Researcher: The target is a bacterial protein annotated as "twin-arginine translocation pathway signal".

Target sequence: MGISAQYPLHIVSGYRSPETNALLREKSRRVAKNSYHVKGQALDFRVPRVQLSQLRKAALSLRAGGVGYYPRSQFLHLDIGDFRYW

Starting minibinder: NPLLLIRQVLVIAAAQREAKNDDDLLERAARGLKEMPGVASSVEARPITVDGREGFEFRFRTKDGDTITITHILGPPPQ

Folding the sequences together gives this model.
């Protein structure tokens, strides 16, 4: 009998209304970097079983959009816009 | 297998961009995930609520024998 591995993927912030985004920007300048969330084009996520740095390397290798690295908060940002990273 | 996980996130991001509403998002994301290479099962897709926040759960198996569970929490509620 084999044991299958489970890989939970937690998308922790997908969509954000324009009103909510403006309010969050008043509390933190870092929120301004998430404008793609307002348009439904971005996701913040983590995979608890995978080191965030390894996820970042994989995301950068695809060059599919913007890649943001938040090691203190333990999530990545990924969008489908121009390739860029921070 | 981090590349596969990133591609799954991209599938959901694309579904989110095209969806007309939350039910449409659920359907589009499940379809996109099922069509990915390496998926060995149907995609179980259902609405969920976690700590009062609405979201979706997608669950499927890969050909490598892994079970992927994606919890997509919709954005924060408006003020």
């Amino acid at each position: 009998m084999g044991i299958s591995a489970q890989y939970p993927l937690h998308i922790v912030s997908g969509y954000r209304s324009p009103e909510t985004n403006a309010l969050l920007r008043e509390k933190s300048r870092r929120v301004a970097k998430n404008s793609y969330h307002v348009k439904g084009q971005a996701l913040d996520f983590r995979v608890p079983r995978v080191q965030l740095s390894q996820l970042r390397k994989a995301a950068l290798s695809l060059r599919a959009g913007g890649v943001g690295y938040y090691p203190r908060s333990q999530f990545l940002h990924l969008d489908i816009g121009d390739f860029r990273y921070w | 297998n981090p590349l596969l996980l990133i591609r799954q996130v991209l599938v959901i991001a694309a579904a989110q961009r095209e969806a007309k509403n939350d039910d449409d998002l659920l359907e589009r994301a499940a379809r996109g995930l099922k069509e990915m290479p390496g998926v060995a099962s149907s995609v179980e897709a259902r609405p969920i609520t976690v700590d009062g926040r609405e979201g979706f759960e997608f669950r499927f198996r890969t050909k490598d024998g892994d079970t992927i569970t994606i919890t997509h929490i919709l954005g924060p509620p408006p003020q």

Modeller: Every structure and binding outcome here comes from computation, with nothing measured.

Researcher: With the starting design as the reference, does R7T, I70L and G75Y make a stronger predicted partner?

Modeller: No, a far weaker one. In the reference, binder R7 on the first helix rests on target L62, I70 on the third strand meets target L9 and I11, and loop residue G75 shares a backbone hydrogen bond with target Y15. The mutant has no reliable pose, so the cause is unclear.

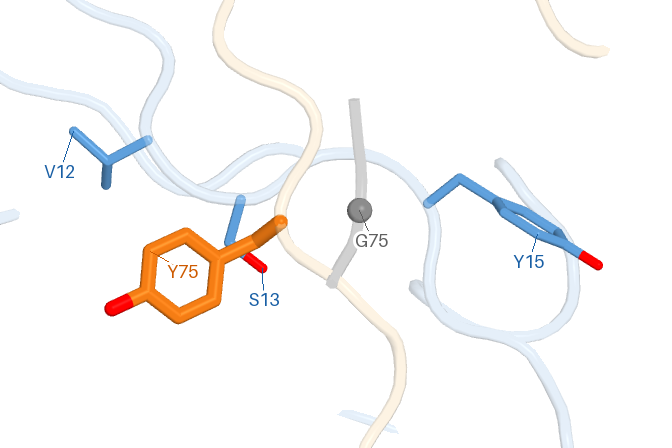
G75Y is overlaid on the reference pose near target V12, S13 and Y15, with old side chains gray, new ones orange and target residues blue. Only one of the repeated predictions is pictured each time, with dashes for its possible hydrogen bonds; a bond that most other predictions lack is treated as absent in the text.

Researcher: Is predicted binding weaker or stronger with Q8L, A13L, R17S and P77Q?

Modeller: Stronger, and this becomes the reference. Binder A13 reached only target L43, whereas leucine also meets target Q41, A42, D79 and I80. Serine at 17 largely gives up arginine's contacts with target Q41 and I80, while positions 8 and 77 only graze the target. Leucine plausibly fills room that alanine left empty, though no mutant isolates it.

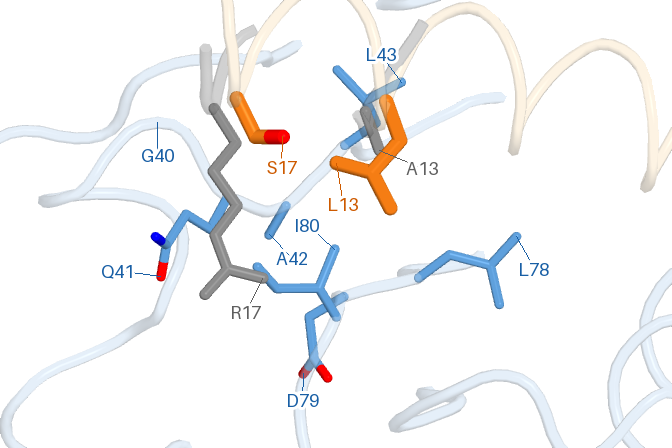
A13L and R17S are shown with target Q41, L43, D79 and I80.

Researcher: Is Q16V, H72W, P76V and Q77L modelled as better, worse or the same?

Modeller: Far worse. Binder Q16, on the helix, hydrogen-bonds to the backbone of target G40 and A42, which valine's side chain cannot do. Tryptophan at 72 adds target G14 to its I11 contact, leucine at 77 reaches target V12 and S13, and position 76 leaves the surface. Binder I68 also loses target Y7, so the strand may be disturbed.

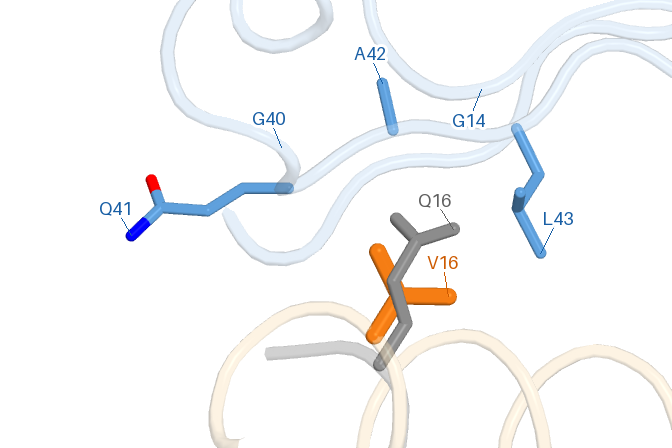
Q16V is shown with target G14, G40 and A42.

Researcher: How do L8M, L10K, Q16A and T69H change predicted binding?

Modeller: They leave it about as is. Alanine also loses the hydrogen bonds at binder position 16, so their loss alone probably doesn't explain the previous mutant. Lysine at 10 moves from target A64 to L62, and methionine at 8 makes no lasting contact. Histidine at 69 still pairs with target Y7 and L9 through its backbone.

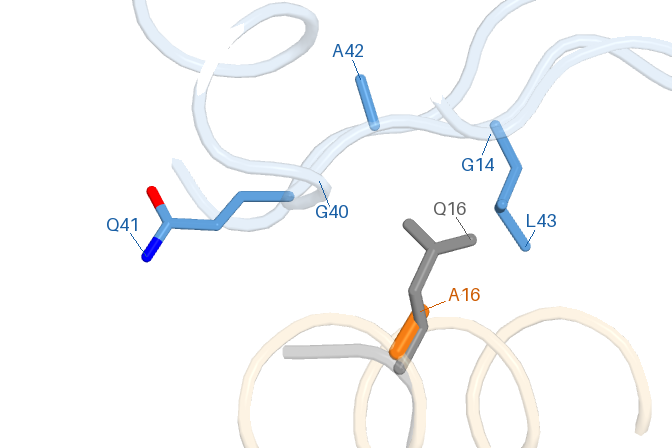
Q16A is shown with target G14, G40 and A42.

Researcher: Would you keep or drop S17V, A40L and I70V?

Modeller: Either way; predicted binding hardly shifts, so the reference stays. Valine at 17 restores contact with target Q41 and I80, and binder position 40 remains off the interface. Valine at 70 still covers target L9 and I11, suggesting that a smaller branched hydrophobic side chain suffices.

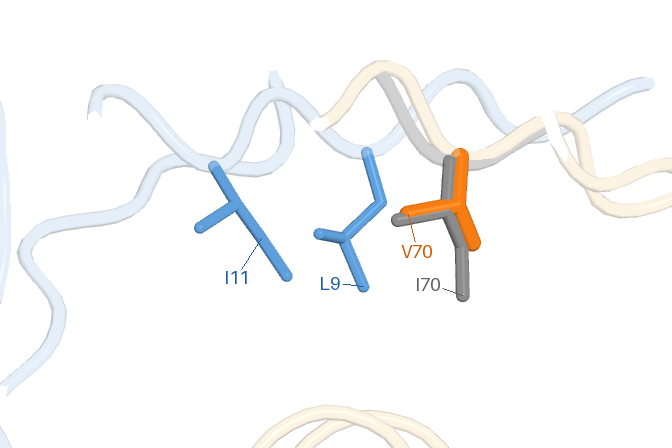
I70V is shown with target L9 and I11.

Researcher: What do R7Y, R59H, D66I and Q79W do to predicted affinity?

Modeller: They leave it essentially alone. Tyrosine at 7 lies on target L62 as arginine did. Isoleucine at 66 stays against target A5 and Y7 but loses aspartate's hydrogen bond to the A5 backbone, which therefore seems dispensable. Neither new residue at 59 or 79 engages the target.

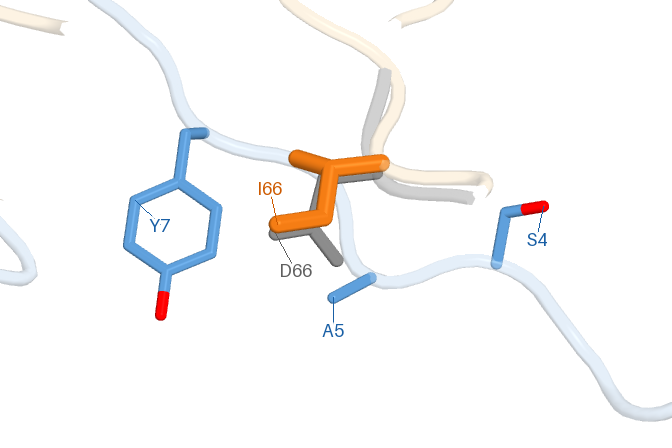
D66I is shown with target A5 and Y7.

Researcher: Does L5K, V9A, L10F and P76L give a stronger predicted partner?

Modeller: No, an equivalent one. Alanine at 9 keeps target F45 but loses L9 and L78, while phenylalanine at 10 extends from target A64 to L62 and L78, perhaps compensating. Lysine at 5 keeps target V47 and trades L55 for Y7. Leucine at 76 picks up target R16.

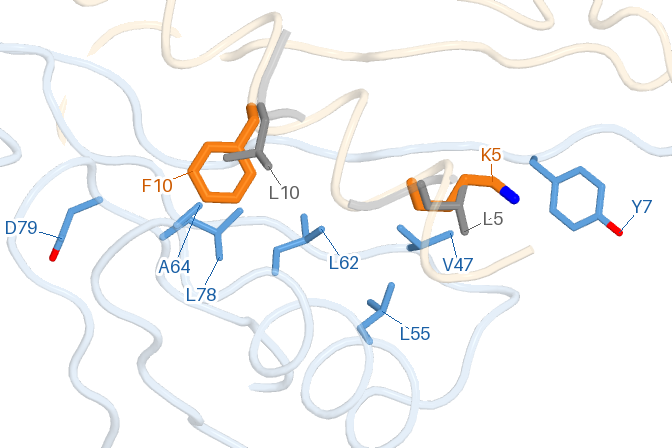
L5K and L10F are shown with target Y7, V47, L62, A64 and L78.

Researcher: Weaker or stronger in the predictions: L5R, G65R, T69S and I73M?

Modeller: Neither. Arginine at 5 meets target Y7 and V47 as lysine did, probably because both have long carbon stems. Serine at 69 preserves the backbone pairing, methionine at 73 bonds to the backbone of target I11 and touches V12, and arginine at 65 stays clear of the target.

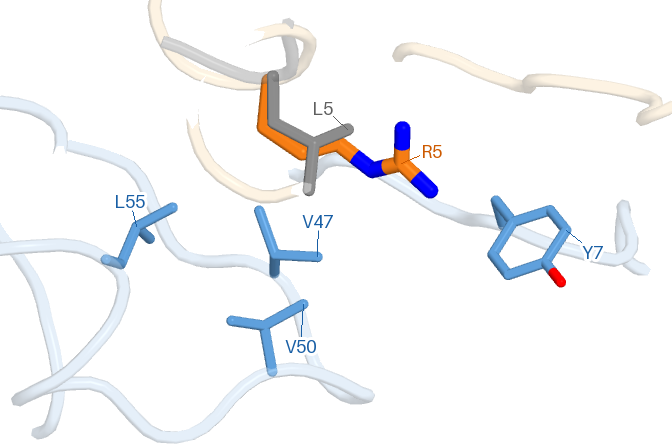
L5R is shown with target Y7, V47 and L55.

Researcher: How does Q16W, S41G, G75P and Q77P compare with the reference?

Modeller: Predicted binding is worse. Tryptophan at 16 covers target G14, G40 and L43 but loses glutamine's hydrogen bonds. Since alanine was tolerated, bulk is a likelier problem than those lost bonds. The prolines, which make little or no contact, could also restrict the binder's loop, and position 41 stays off the interface.

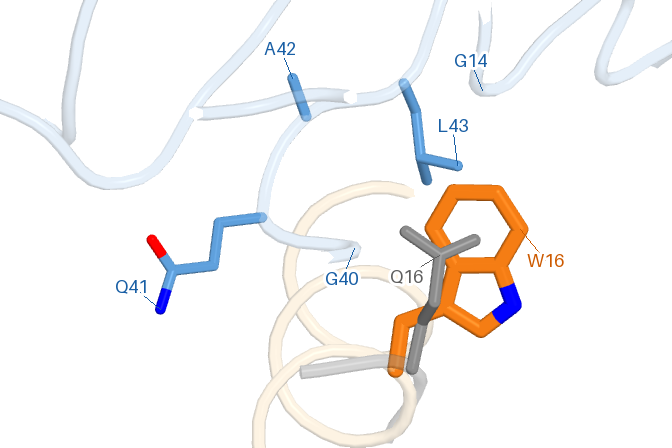
Q16W is shown with target G14, G40 and L43.

Researcher: What is the expected effect on binding of L3R, D66E, I70T and P76G?

Modeller: They erode it sharply. Arginine at 3 keeps target A58 and L62 and adds a hydrogen bond to S61. However, glutamate at 66 loses target A5 and Y7, threonine at 70 loses I11, and glycine at 76 only skims the surface. Threonine resembles the tolerated valine in shape, so its polarity may suit this hydrophobic patch poorly.

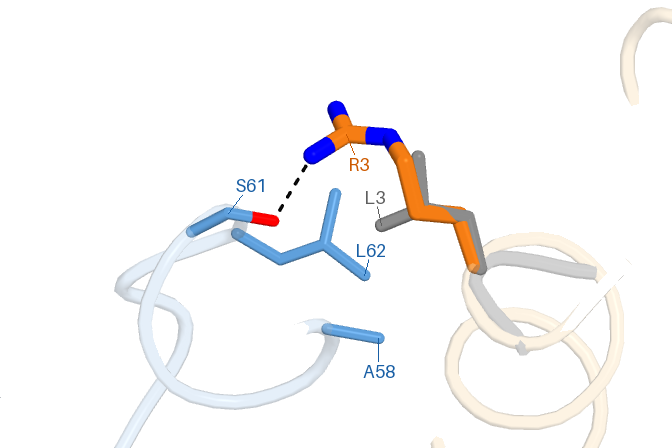
L3R is shown with target A58, S61 and L62.

Researcher: Keep or drop L3N, I12K and T69L?

Modeller: Drop them; predicted binding suffers badly and the pose shifts. Asparagine at 3 loosens from target A58 and L62, and lysine at 12 largely abandons target I11 and L43. Position 69 now pairs with target A5 and Y7 instead of Y7 and L9. Polar replacements at hydrophobic contacts may let the binder slide.

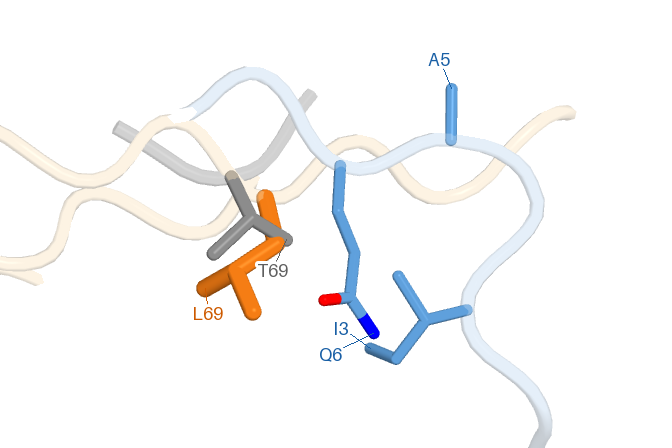
T69L is shown near target I3, A5 and Q6, with the reference overlaid on the new pose.

Researcher: What happens to predicted affinity with L3W, I12P, G65F and I68L?

Modeller: It falls steeply, and no dependable pose emerges. In the reference, binder L3 meets target A58 and L62, I12 meets target I11 and L43, I68 meets target Y7, and G65 brushes target S4 and A5. Proline tends to break helices, which makes I12P a suspect, though only by inference.

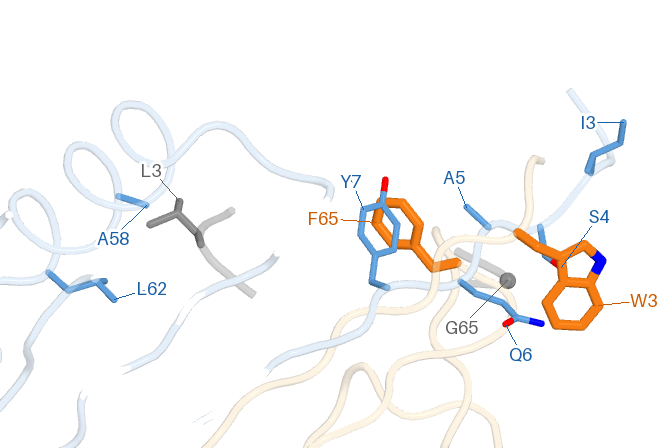
G65F and L3W are overlaid on the reference pose near target S4, A5, A58 and L62.

Researcher: Is the binder with V9Y, T69W and T71I a stronger predicted partner?

Modeller: No, a much weaker one. Tyrosine at 9 keeps target L9 and F45, gains I11 and L43, and loses L78. Isoleucine at 71 keeps its backbone bonds, but tryptophan at 69 touches target P8 and loses the pairing with Y7, from which binder D66 also detaches. The added bulk may pry up that end of the strand.

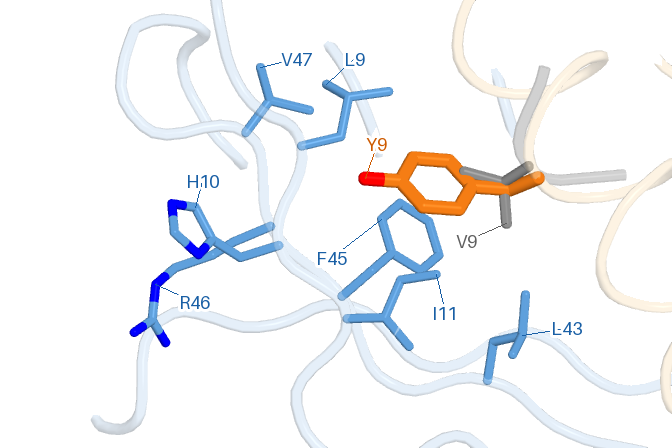
V9Y is shown with target L9, I11, L43 and F45.

Researcher: Weaker or stronger as modelled: I6S, L8F and L13Q?

Modeller: Far weaker, without a trustworthy pose. In the reference, binder I6 nestles among target F45, L55, A58, A59 and L62, while L13 sits by target L43 and I80. Making both polar probably strips the helix of hydrophobic anchors. Binder L8 only grazed target L9.

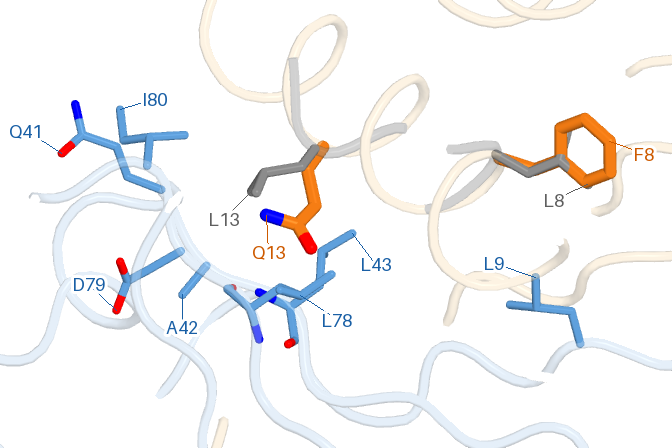
L13Q and L8F are overlaid on the reference pose near target L9, L43 and I80.

Researcher: Is I6L, R61D, I68E and H72G predicted to be better, worse or the same?

Modeller: Much worse, with a shifted pose. Leucine at 6 keeps the same target neighbors, and position 61 had little contact to lose. Glutamate at 68 slips off target Y7 and glycine at 72 loses target I11, so weakened side-chain packing along the strand is a plausible cause.

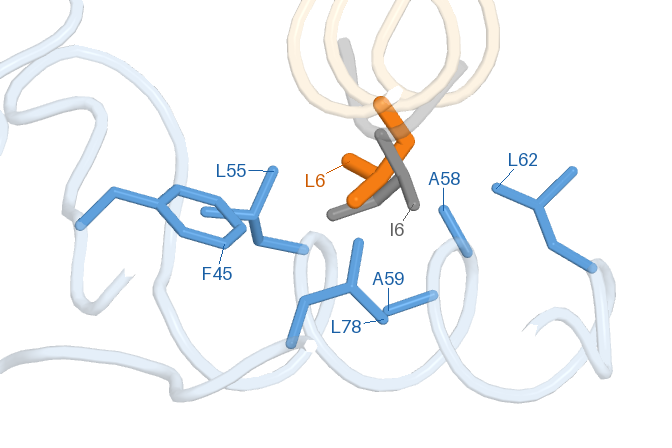
I6L is shown with target F45, L55, A58, A59 and L62.

Researcher: How do P2A, R59T and T67Q alter modelled binding?

Modeller: They leave it much the same. Alanine at 2, like proline, only brushes the target near Q54 and A58. Positions 59 and 67 both let go of target Q6, but glutamine at 67 preserves the backbone bonds to target A5 and Y7.

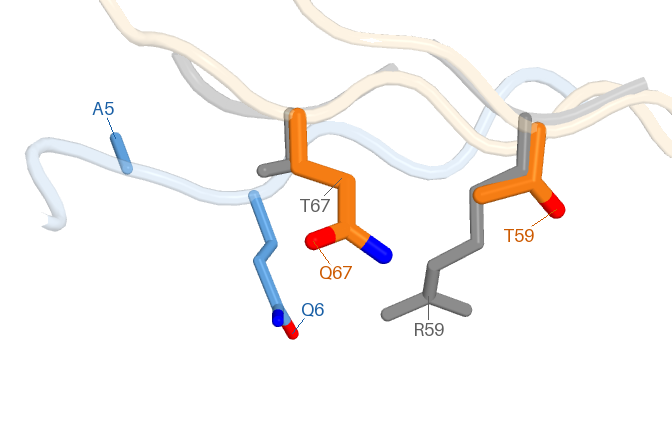
T67Q and R59T are shown with target A5 and Q6.

Researcher: Would you keep or drop P2A, I6V and T67R?

Modeller: Keep them; predicted binding improves, making this the reference. Valine at 6 retains only target A59 and L62, while binder L10 and L13 gain target L78, so the helix may seat differently. Arginine at 67 keeps threonine's contacts, and alanine at 2 remains peripheral. P2A also appeared in the previous, neutral mutant, which points toward the other substitutions without separating them.

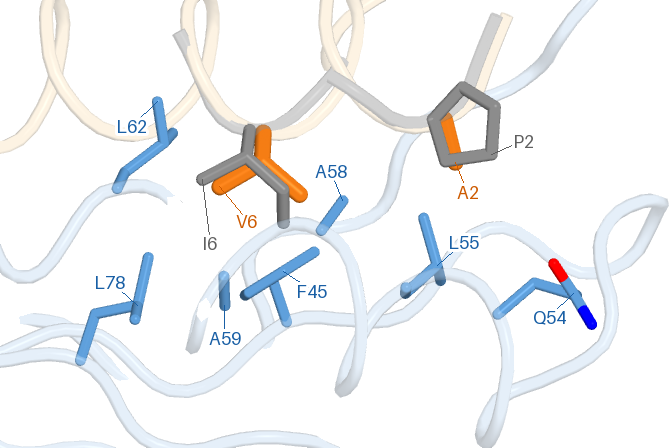
I6V and P2A are shown with target Q54, A58, A59 and L62.

Researcher: What do V6W, D66Y, T71H and Q77R do to expected affinity?

Modeller: They reduce it greatly. Tryptophan at 6 reaches further, to target residues including F45, L76 and L78, but binder L3, R7 and V9 lose contacts, as though wedged away. Tyrosine at 66 leaves the target, histidine at 71 loses the backbone bonds to target L9 and I11, and position 77 moves from target S13 to V12.

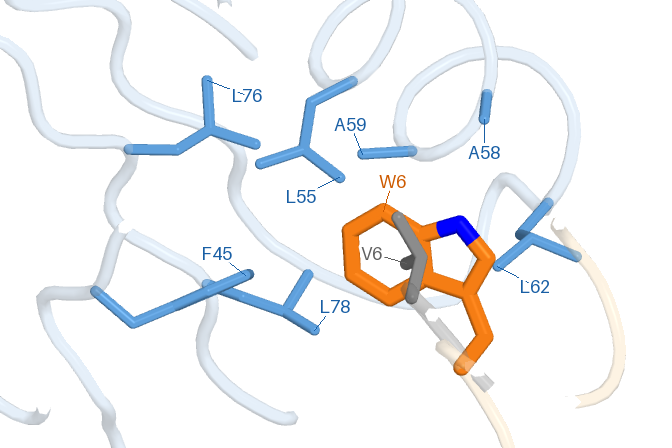
V6W is shown with target F45, L62, L76 and L78.

Researcher: Does L5Y, R7K, I70F and Q77D yield a stronger predicted partner?

Modeller: No, a far weaker one. Tyrosine at 5 adds target V50 and a hydrogen bond to the Y7 backbone, lysine at 7 keeps target L62, and aspartate at 77 loosens from target S13. Phenylalanine at 70 loses target I11, as does binder I12, and binder D66 and R67 lose their bonds to target A5. The rings may crowd the helix and strand.

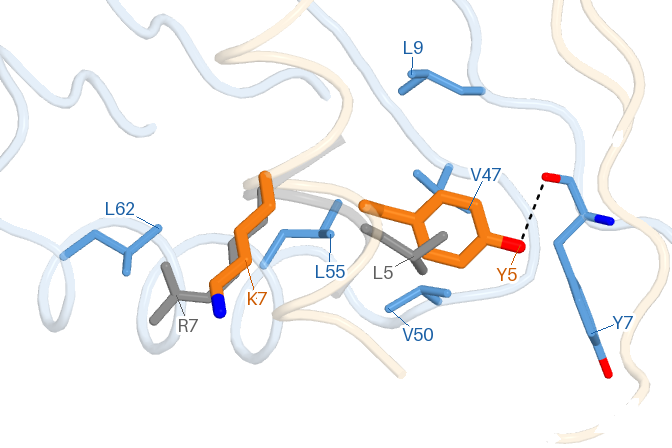
L5Y and R7K are shown with target Y7, V47, V50 and L62.

Researcher: Which design is best overall?

Modeller: The one carrying Q8L, A13L, R17S and P77Q together with P2A, I6V and T67R. It has a confident modelled interface and is predicted to bind far better than the start.

Final sequence: NALLLVRLVLVILAAQSEAKNDDDLLERAARGLKEMPGVASSVEARPITVDGREGFEFRFRTKDGDRITITHILGPQPQ

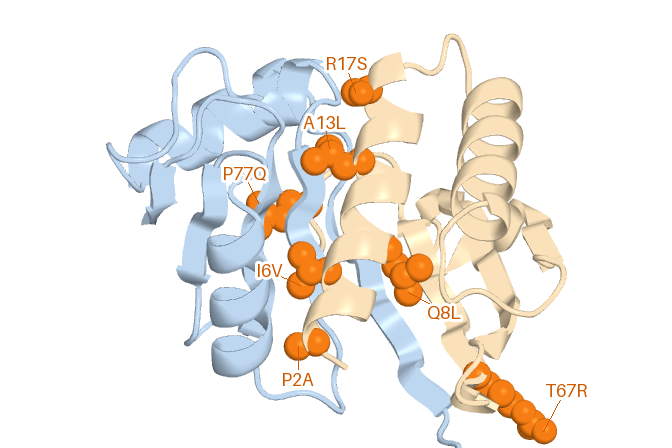
The final complex shows the target in pale blue and the binder in pale orange, with side chains that differ from the start as orange spheres.

Researcher: What does this target want from a binder?

Modeller: The predictions favor a helix with modestly sized hydrophobic side chains: leucine at 3 and valine at 6 against target L62, valine at 9 by target F45, isoleucine at 12 on target I11 and L43, and leucine at 13 reaching target L78 and I80. Beside it, they favor a strand whose backbone at 67, 69, 71 and 73 pairs with target A5, Y7, L9 and I11, supported by isoleucine at 68, isoleucine or valine at 70, and histidine at 72. Binder positions 5, 7, 10 and 17 accept some variety, and the hydrogen bonds from Q16 and D66 appear optional.

With the caveat that substitutions always came in groups, the predictions disfavor polar residues at 6, 12, 13, 68 and 70, proline in mid-helix, and large aromatic rings at 6, 9, 16 and 70. Added contacts seem to count for little when the helix or the strand pairing loosens to make room for them.